Interviewer: What is the target, and where does the binder sit?

Designer: It is a zinc- or iron-chelating domain-containing protein. The site is a largely hydrophobic helical surface, bordered by charged side chains and a loop. The binder is a helical miniprotein of 70 residues. All structures and binding effects here come from computation, not measurement.

Interviewer: The target sequence is: MAKVFENLGIADTDLSEARKIVTRHLNSDFGEKYERYIATVGAALLKVYPPARNFSPSELVDIVSITDIIGPESRAIMKRMKEACTGCGWCCSQTRRIVVDEADTIRISRKLKRKREDIFALDGKDWVIKQAHPCGWWNPKNGRCQIYGERPRTCRVWPLGINELNQQTVQAVAQCNYAVMVLANKVIWMLQSAEKAAGAQVQPG

The starting binder is: MTELQRLVAIVAGSKTPAEIARNFERFDRAMDRLQRRLRNVGDGRERQALFEEILRSTAGLNDALLRLAQ

Backbone model:
Amino acid sequence: MAKVFENLGIADTDLSEARKIVTRHLNSDFGEKYERYIATVGAALLKVYPPARNFSPSELVDIVSITDIIGPESRAIMKRMKEACTGCGWCCSQTRRIVVDEADTIRISRKLKRKREDIFALDGKDWVIKQAHPCGWWNPKNGRCQIYGERPRTCRVWPLGINELNQQTVQAVAQCNYAVMVLANKVIWMLQSAEKAAGAQVQPG
Amino acid sequence: MTELQRLVAIVAGSKTPAEIARNFERFDRAMDRLQRRLRNVGDGRERQALFEEILRSTAGLNDALLRLAQ
């Protein structure tokens, strides 16, 4: 565990800060959801990436959670993996407050030929979808969005978010294949890079 | 052997930087097709199998690229 990050030249102070952030996530109101997401990513790794089996369960949890904070930039990995929305409907059905850009409220209202105030409302500074939890456009029979091609930007970029440090992060949703794939891939890249760095530590010639 | 696995082997066998770039693009296009299929699959077992194939193949590609960078 510590050797993986050491081989990558990650400073102890950065690791300490990442552990504080992980602890804060585990102690938050979303701690059970976060823990489940990390465990789901670990299980995927054990299944598809045999070198992950060299770590104890607690070591793997630590590696996965720390990689979420200090691992490779999620955008670079997502560019490689593209959109992986499976139409599972989780974000459409479970999100209580679906914030949308004002421009999207105008565009969608025009496309659907409906008054903006019939679909969207201002909640403080944010425009939100009036019918949520579940979203009014979510079809519970097949789990799909009825306006998929016209989705607001918020839904098109899911599961990307921004943490309190204004850094791109991945939403901790175990049911979202894309979120699991992104973090699993970040971990695999880190482990492969650390293995290469460890092999390169043979004496210089 | 899946299409992605075959393409990883092709990338790994690249001899020049131009070959690496071309073969990576071939992999990238095949990955796009699989991800679109994953998005549209309704069957849970097929979805899981595609998910695992994508992760396994990405790991193989990363390894090939790291070795070629030497």
């Amino acid at each position: 565990m510590a050797k993986v990050f050491e081989n990558l030249g990650i400073a102890d102070t950065d690791l300490s800060e990442a552990r504080k952030i992980v602890t804060r996530h585990l102690n938050s109101d979303f701690g059970e959801k976060y823990e489940r997401y990390i465990a789901t990513v670990g299980a995927a790794l054990l299944k598809v990436y045999p070198p992950a089996r060299n770590f104890s369960p607690s070591e793997l949890v630590d590696i996965v959670s720390i990689t979420d904070i200090i691992g490779p930039e999620s955008r670079a990995i997502m560019k490689r993996m593209k959109e992986a929305c499976t139409g599972c409907g989780w974000c459409c059905s479970q999100t209580r407050r679906i914030v949308v850009d004002e421009a999207d409220t105008i565009r969608i209202s025009r496309k659907l030929k409906r008054k903006r105030e019939d679909i969207f409302a201002l909640d403080g500074k944010d425009w939100v979808i009036k019918q949520a939890h579940p979203c009014g456009w979510w079809n519970p029979k097949n789990g799909r969005c009825q306006i998929y091609g016209e989705r607001p930007r918020t839904c098109r970029v899911w599961p990307l978010g921004i943490n309190e440090l204004n850094q791109q992060t991945v939403q901790a949703v175990a049911q979202c294949n894309y979120a699991v794939m992104v973090l699993a891939n970040k971990v695999i890249w880190m482990l492969q890079s650390a293995e290469k760095a460890a092999g390169a530590q043979v004496q210089p010639g | 052997m899946t299409e992605l696995q075959r393409l990883v082997a092709i990338v790994a066998g690249s001899k020049t930087p131009a070959e690496i770039a071309r073969n990576f693009e071939r992999f990238d296009r095949a990955m796009d097709r699989l991800q679109r299929r994953l998005r549209n699959v309704g069957d849970g077992r097929e979805r899981q199998a595609l998910f695992e194939e994508i992760l396994r193949s990405t790991a193989g590609l990363n390894d090939a690229l790291l070795r070629l960078a030497q």

Each step is compared with the incumbent, the best design so far. What does Ala59→Arg do in the binder's third helix?

Designer: It is expected to reduce affinity. Ala59 nestles against the target's Tyr49 and Ile188, and its backbone hydrogen-bonds to Gln192. The arginine variant has no reliable bound arrangement, perhaps because a long, charged side chain cannot fit where a methyl group sat. Alanine stays.

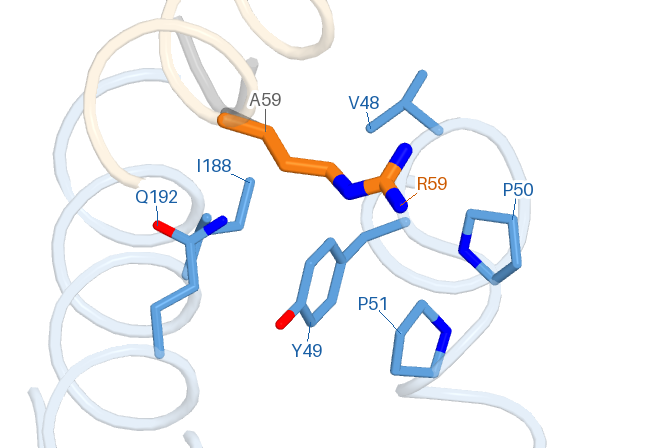
Ala59→Arg, with the old side chain gray, the new one orange, and target residues including Tyr49, Ile188 and Gln192 blue. Only one of the repeated predictions is pictured each time, with dashes for its possible hydrogen bonds; a bond that most other predictions lack is treated as absent in the text.

Interviewer: And Gln35→Gly, in the second helix?

Designer: Predicted affinity is essentially unchanged, so the incumbent stands. Gln35 rests against target Met81 and Lys82 and hydrogen-bonds to the Met81 backbone, whereas glycine only grazes Glu83 and Ala84. The contacts don't explain why that loss costs so little.

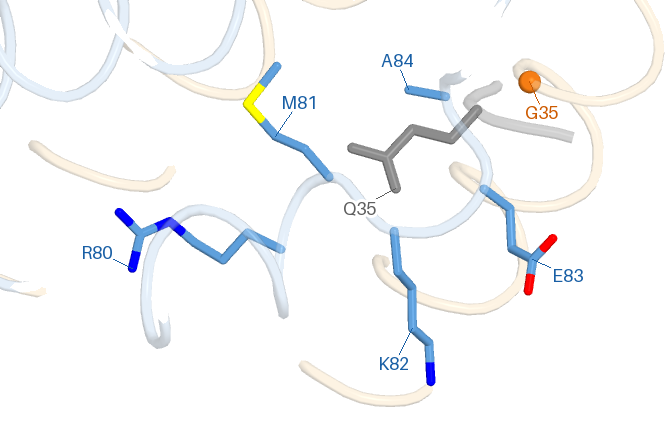
Gln35→Gly beside the target stretch from Arg80 to Ala84.

Interviewer: What about Asn62→Tyr, in the third helix?

Designer: It is expected neither to help nor to hurt, and asparagine stays. Tyrosine gives up a hydrogen bond to target Arg80, keeps contact with Trp189 and adds Asn185. Elsewhere, binder Phe24 meets Arg80, and the backbones of binder Val41 and Asp63 hydrogen-bond to target Arg144 and Gln192, respectively. The gains and the loss may cancel.

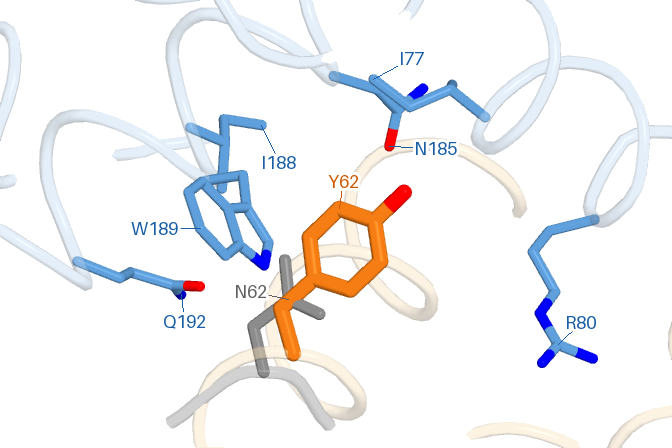
Asn62→Tyr with target Arg80, Asn185, Trp189 and Gln192.

Interviewer: How does Arg47→Lys/Leu61→Phe fare, on the same helix?

Designer: The pair is predicted to stabilize the complex, and both mutations enter the incumbent. Leu61 hardly reaches target Arg80, but phenylalanine lies against it, and aromatic rings suit arginine's flat, charged group. Lys47 only brushes target Thr86 and Asn177, where Arg47 leaned on Thr86. Binder Arg36 also gains contact with target Glu83. The ring is a plausible contributor, but this step cannot separate the mutations.

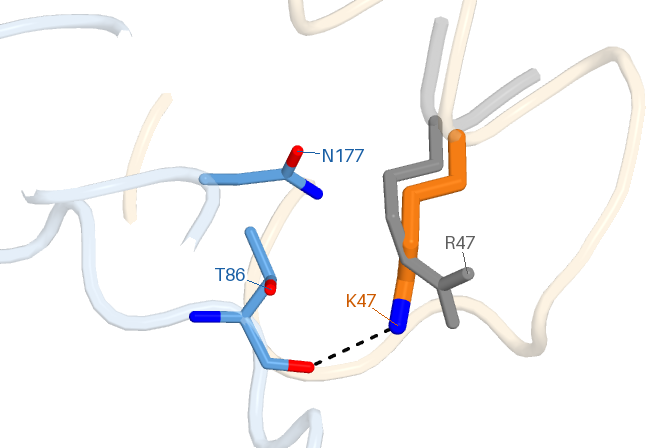
Arg47→Lys with target Thr86 and Asn177.

Interviewer: What happens with Phe51→Met/Leu55→Glu, a turn apart in the third helix?

Designer: They are expected to reduce affinity sharply, and are dropped. Phe51 sits against target Asn177, Val180 and Met181, and Leu55 against Val48 and Ala184. The variant cannot be placed with confidence. Burying a carboxylate in this greasy patch should be costly, though losing the ring may matter too.

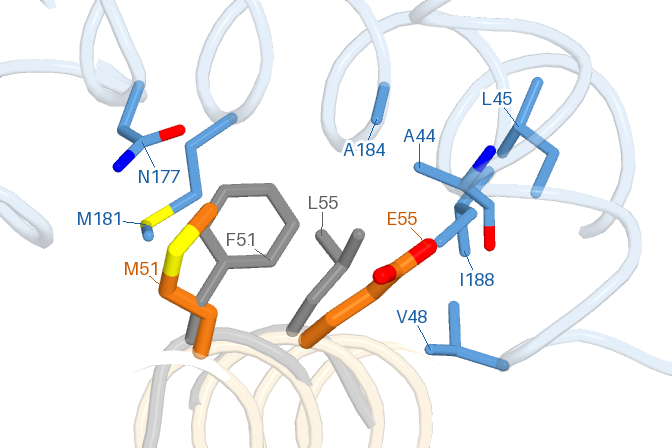
Phe51→Met/Leu55→Glu laid onto the earlier design's pose, near target Val48, Asn177, Met181 and Ala184.

Interviewer: And Phe51→His/Leu55→Ile?

Designer: This is predicted to destabilize the complex severely, so the incumbent holds. No dependable binding mode emerges. Histidine is smaller and more polar than phenylalanine, and isoleucine branches nearer the backbone than leucine. Either could spoil the fit around target Met181 and Val48.

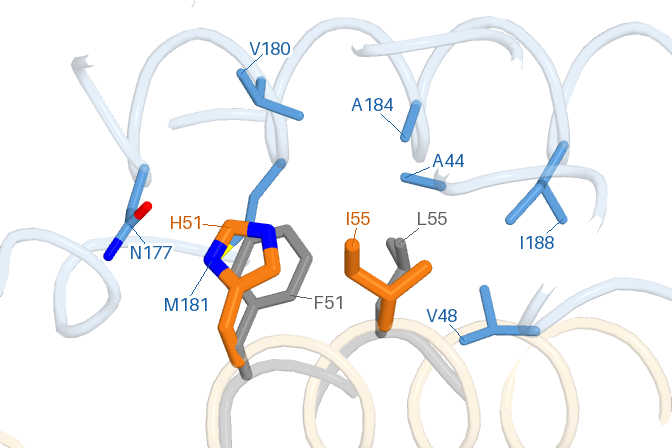
Phe51→His/Leu55→Ile with target Val48, Val180, Met181 and Ala184.

Interviewer: What about Leu38→Ile/Ala69→Glu, in the second and third helices?

Designer: That step is expected to hurt, and neither mutation is kept. Residue 38 still touches target Thr86, and residue 69 has no lasting target contact in either form. The losses lie elsewhere: binder Asp32's salt bridge to target Lys82, and binder Arg36's contact with Glu83. The second helix may shift against the target loop, but neither mutation can be singled out.

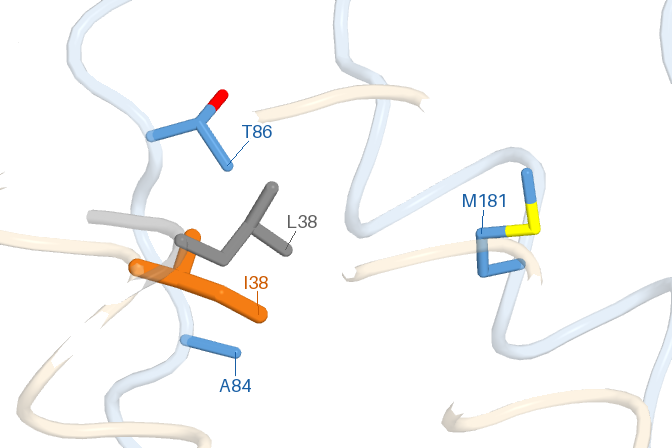
Leu38→Ile with target Ala84, Thr86 and Met181.

Interviewer: How does Phe51→Trp/Leu55→Ser compare?

Designer: It is expected to reduce affinity greatly and is set aside. There is no trustworthy bound structure to inspect. Tryptophan may crowd the surface around target Met181, while small, polar serine may leave Val48 and Ala184 poorly covered.

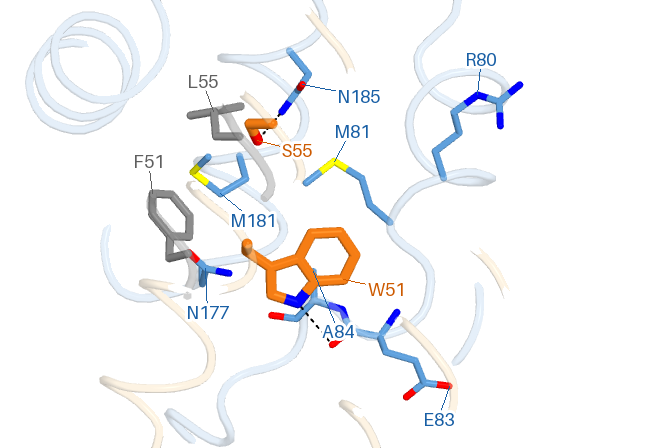
Phe51→Trp/Leu55→Ser with target Met81, Asn177, Met181 and Asn185.

Interviewer: And Leu55→Ile alone?

Designer: It is predicted to destabilize the complex, so leucine remains. Isoleucine keeps target Val48 but loses Ala184, and binder Arg36 loses its contact with target Glu83. The two side chains are equal in size, which points to shape. The larger predicted loss with Phe51→His included suggests that histidine does additional harm.

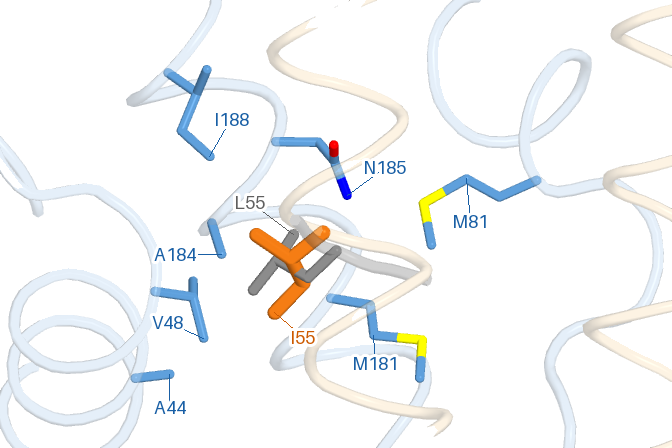
Leu55→Ile among target Val48, Met181, Ala184 and Ile188.

Interviewer: What does Leu55→Met do?

Designer: Methionine is also expected to hurt, and is not adopted. It retains target Val48 and Ala184 and even adds Met181, so the contacts alone don't explain the result. Leucine may fill the space with less flexibility to surrender on binding.

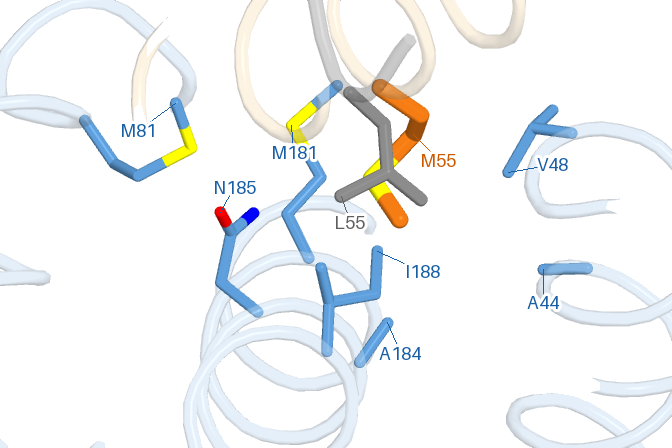
Leu55→Met among target Val48, Met181, Ala184 and Ile188.

Interviewer: What about Leu66→Val, toward the end of the third helix?

Designer: That mutation is expected to reduce affinity. Leucine spans target Trp189, Gln192 and Lys196, while valine keeps only Lys196. It is probably too short to reach the tryptophan ring, and Leu66 stays.

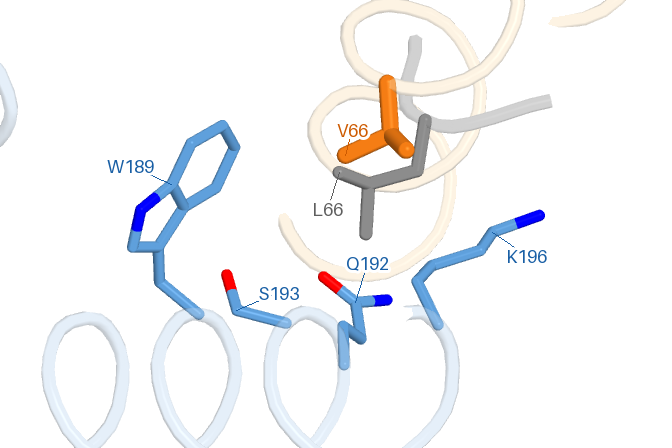
Leu66→Val with target Trp189, Gln192, Ser193 and Lys196.

Interviewer: And Gln35→Glu/Phe51→Tyr?

Designer: Together they are predicted to destabilize the complex badly, and both are discarded. In the incumbent, Gln35 hydrogen-bonds to the backbone of target Arg80 and Glu83. The variant's placement is uncertain, but glutamate lacks the amide donor and could repel Glu83, while tyrosine could push a hydroxyl toward hydrophobic Val180 and Met181. Either or both may be responsible.

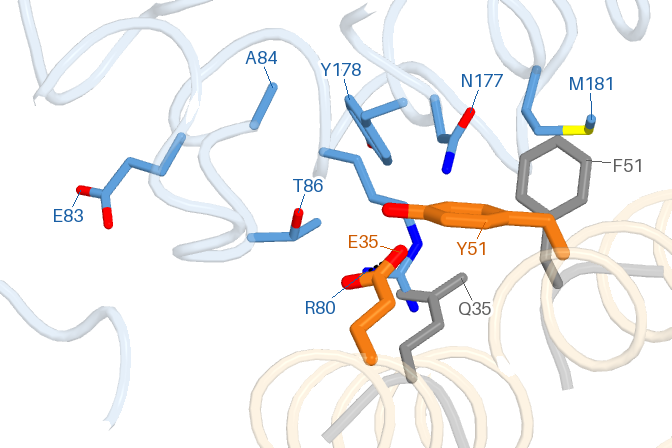
Gln35→Glu/Phe51→Tyr with target Arg80, Glu83, Asn177 and Met181.

Interviewer: How does Asn62→Ser fare?

Designer: It is expected to hurt, leaving the incumbent in place. Both residues touch target Trp189, and binder Asp63 gains a backbone hydrogen bond to Gln192. However, the binder's second helix loses Gln35's hydrogen bond to target Arg80, Arg36's contact with Glu83 and Arg39's with Cys85. Since tyrosine is tolerated in the starting design, this position may need more bulk than serine offers to keep the binder seated.

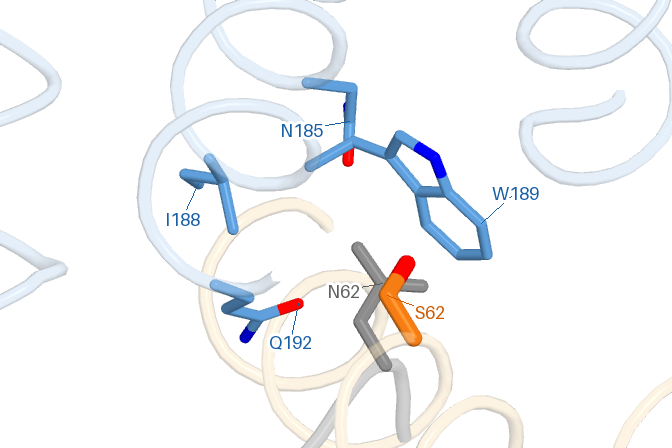
Asn62→Ser with target Asn185, Ile188, Trp189 and Gln192.

Interviewer: What about Thr58→Asn, midway along the third helix?

Designer: It is expected to enhance affinity and joins the incumbent. Threonine lies against target Met81 and Asn185, whereas asparagine hydrogen-bonds to Arg80. Its amide oxygen reaches farther than threonine's hydroxyl and is a good acceptor for arginine, which may account for the gain.

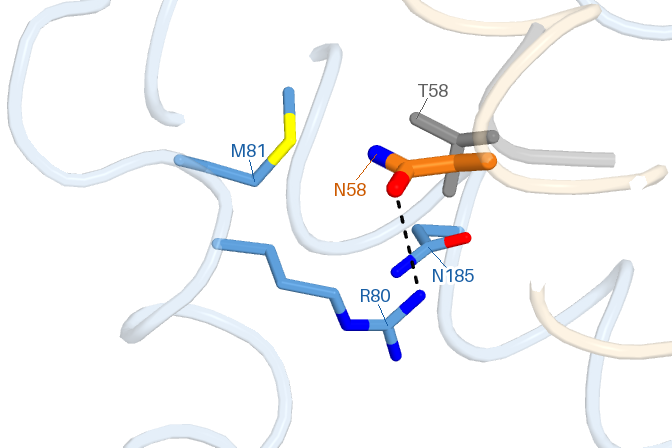
Thr58→Asn with target Arg80, Met81 and Asn185.

Interviewer: And Leu38→Tyr, in the second helix?

Designer: Tyrosine is predicted to stabilize the complex and is carried forward. Where leucine touches target Thr86, the ring reaches Ala84 and Met181, linking the loop to the helical patch. That apparently outweighs binder Asp32 approaching the like charge of target Glu83, and binder Ala59 losing contact with Tyr49.

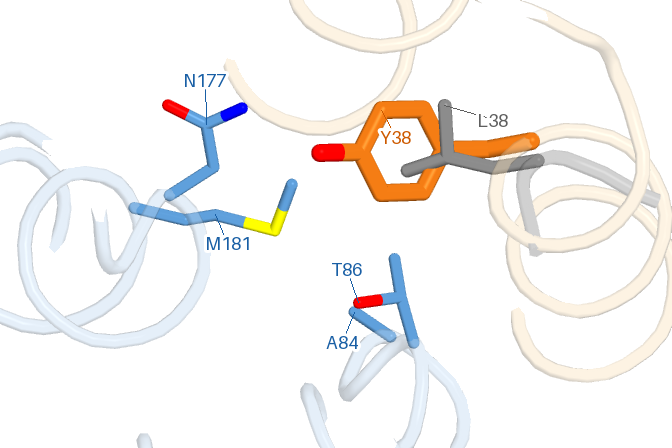
Leu38→Tyr with target Ala84, Thr86, Asn177 and Met181.

Interviewer: Which design ranks best overall?

Designer: The one carrying Leu38→Tyr/Arg47→Lys/Thr58→Asn/Leu61→Phe. Together these are expected to enhance affinity greatly over the start, and the interface is modelled with confidence. Its sequence is: MTELQRLVAIVAGSKTPAEIARNFERFDRAMDRLQRRYRNVGDGREKQALFEEILRSNAGFNDALLRLAQ

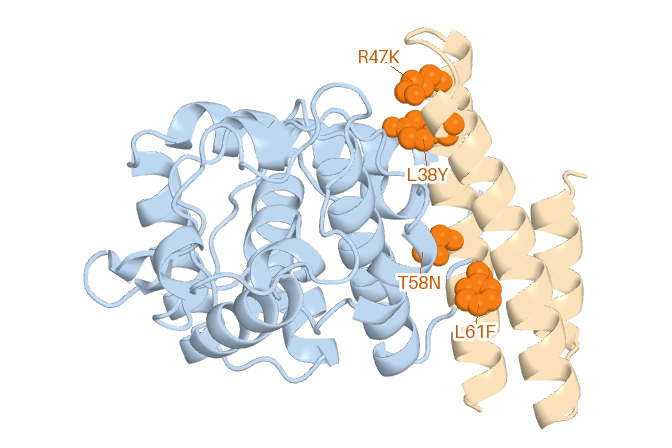
The whole final complex, with the target pale blue, the binder pale orange and side chains that differ from the start as orange spheres.

Interviewer: So what does this target want from a binder?

Designer: The predictions favor a closely fitted hydrophobic face on the third helix: Phe51 on target Val180 and Met181, Leu55 on Val48 and Ala184, a small residue at 59, and leucine's reach at 66 toward Trp189. They also favor tyrosine at 38, spanning target Ala84 and Met181. Phe61 against target Arg80 looks useful, though it is assessed only alongside Lys47.

Asparagine suits positions 58 and 62, but its partners vary. In the final model Asn58 rests on target Met81 and Asn185, while Asn62 holds the hydrogen bond to Arg80. At the rim, binder Asp32, Arg39 and Glu52 form salt bridges with target Lys82, Glu83 and Lys47, respectively, although no step isolates their worth.

The predictions argue against arginine at 59, shorter side chains at 62 or 66, and even conservative replacements for Leu55. The largest predicted losses all come from pairs that replace Phe51 along with another interface residue.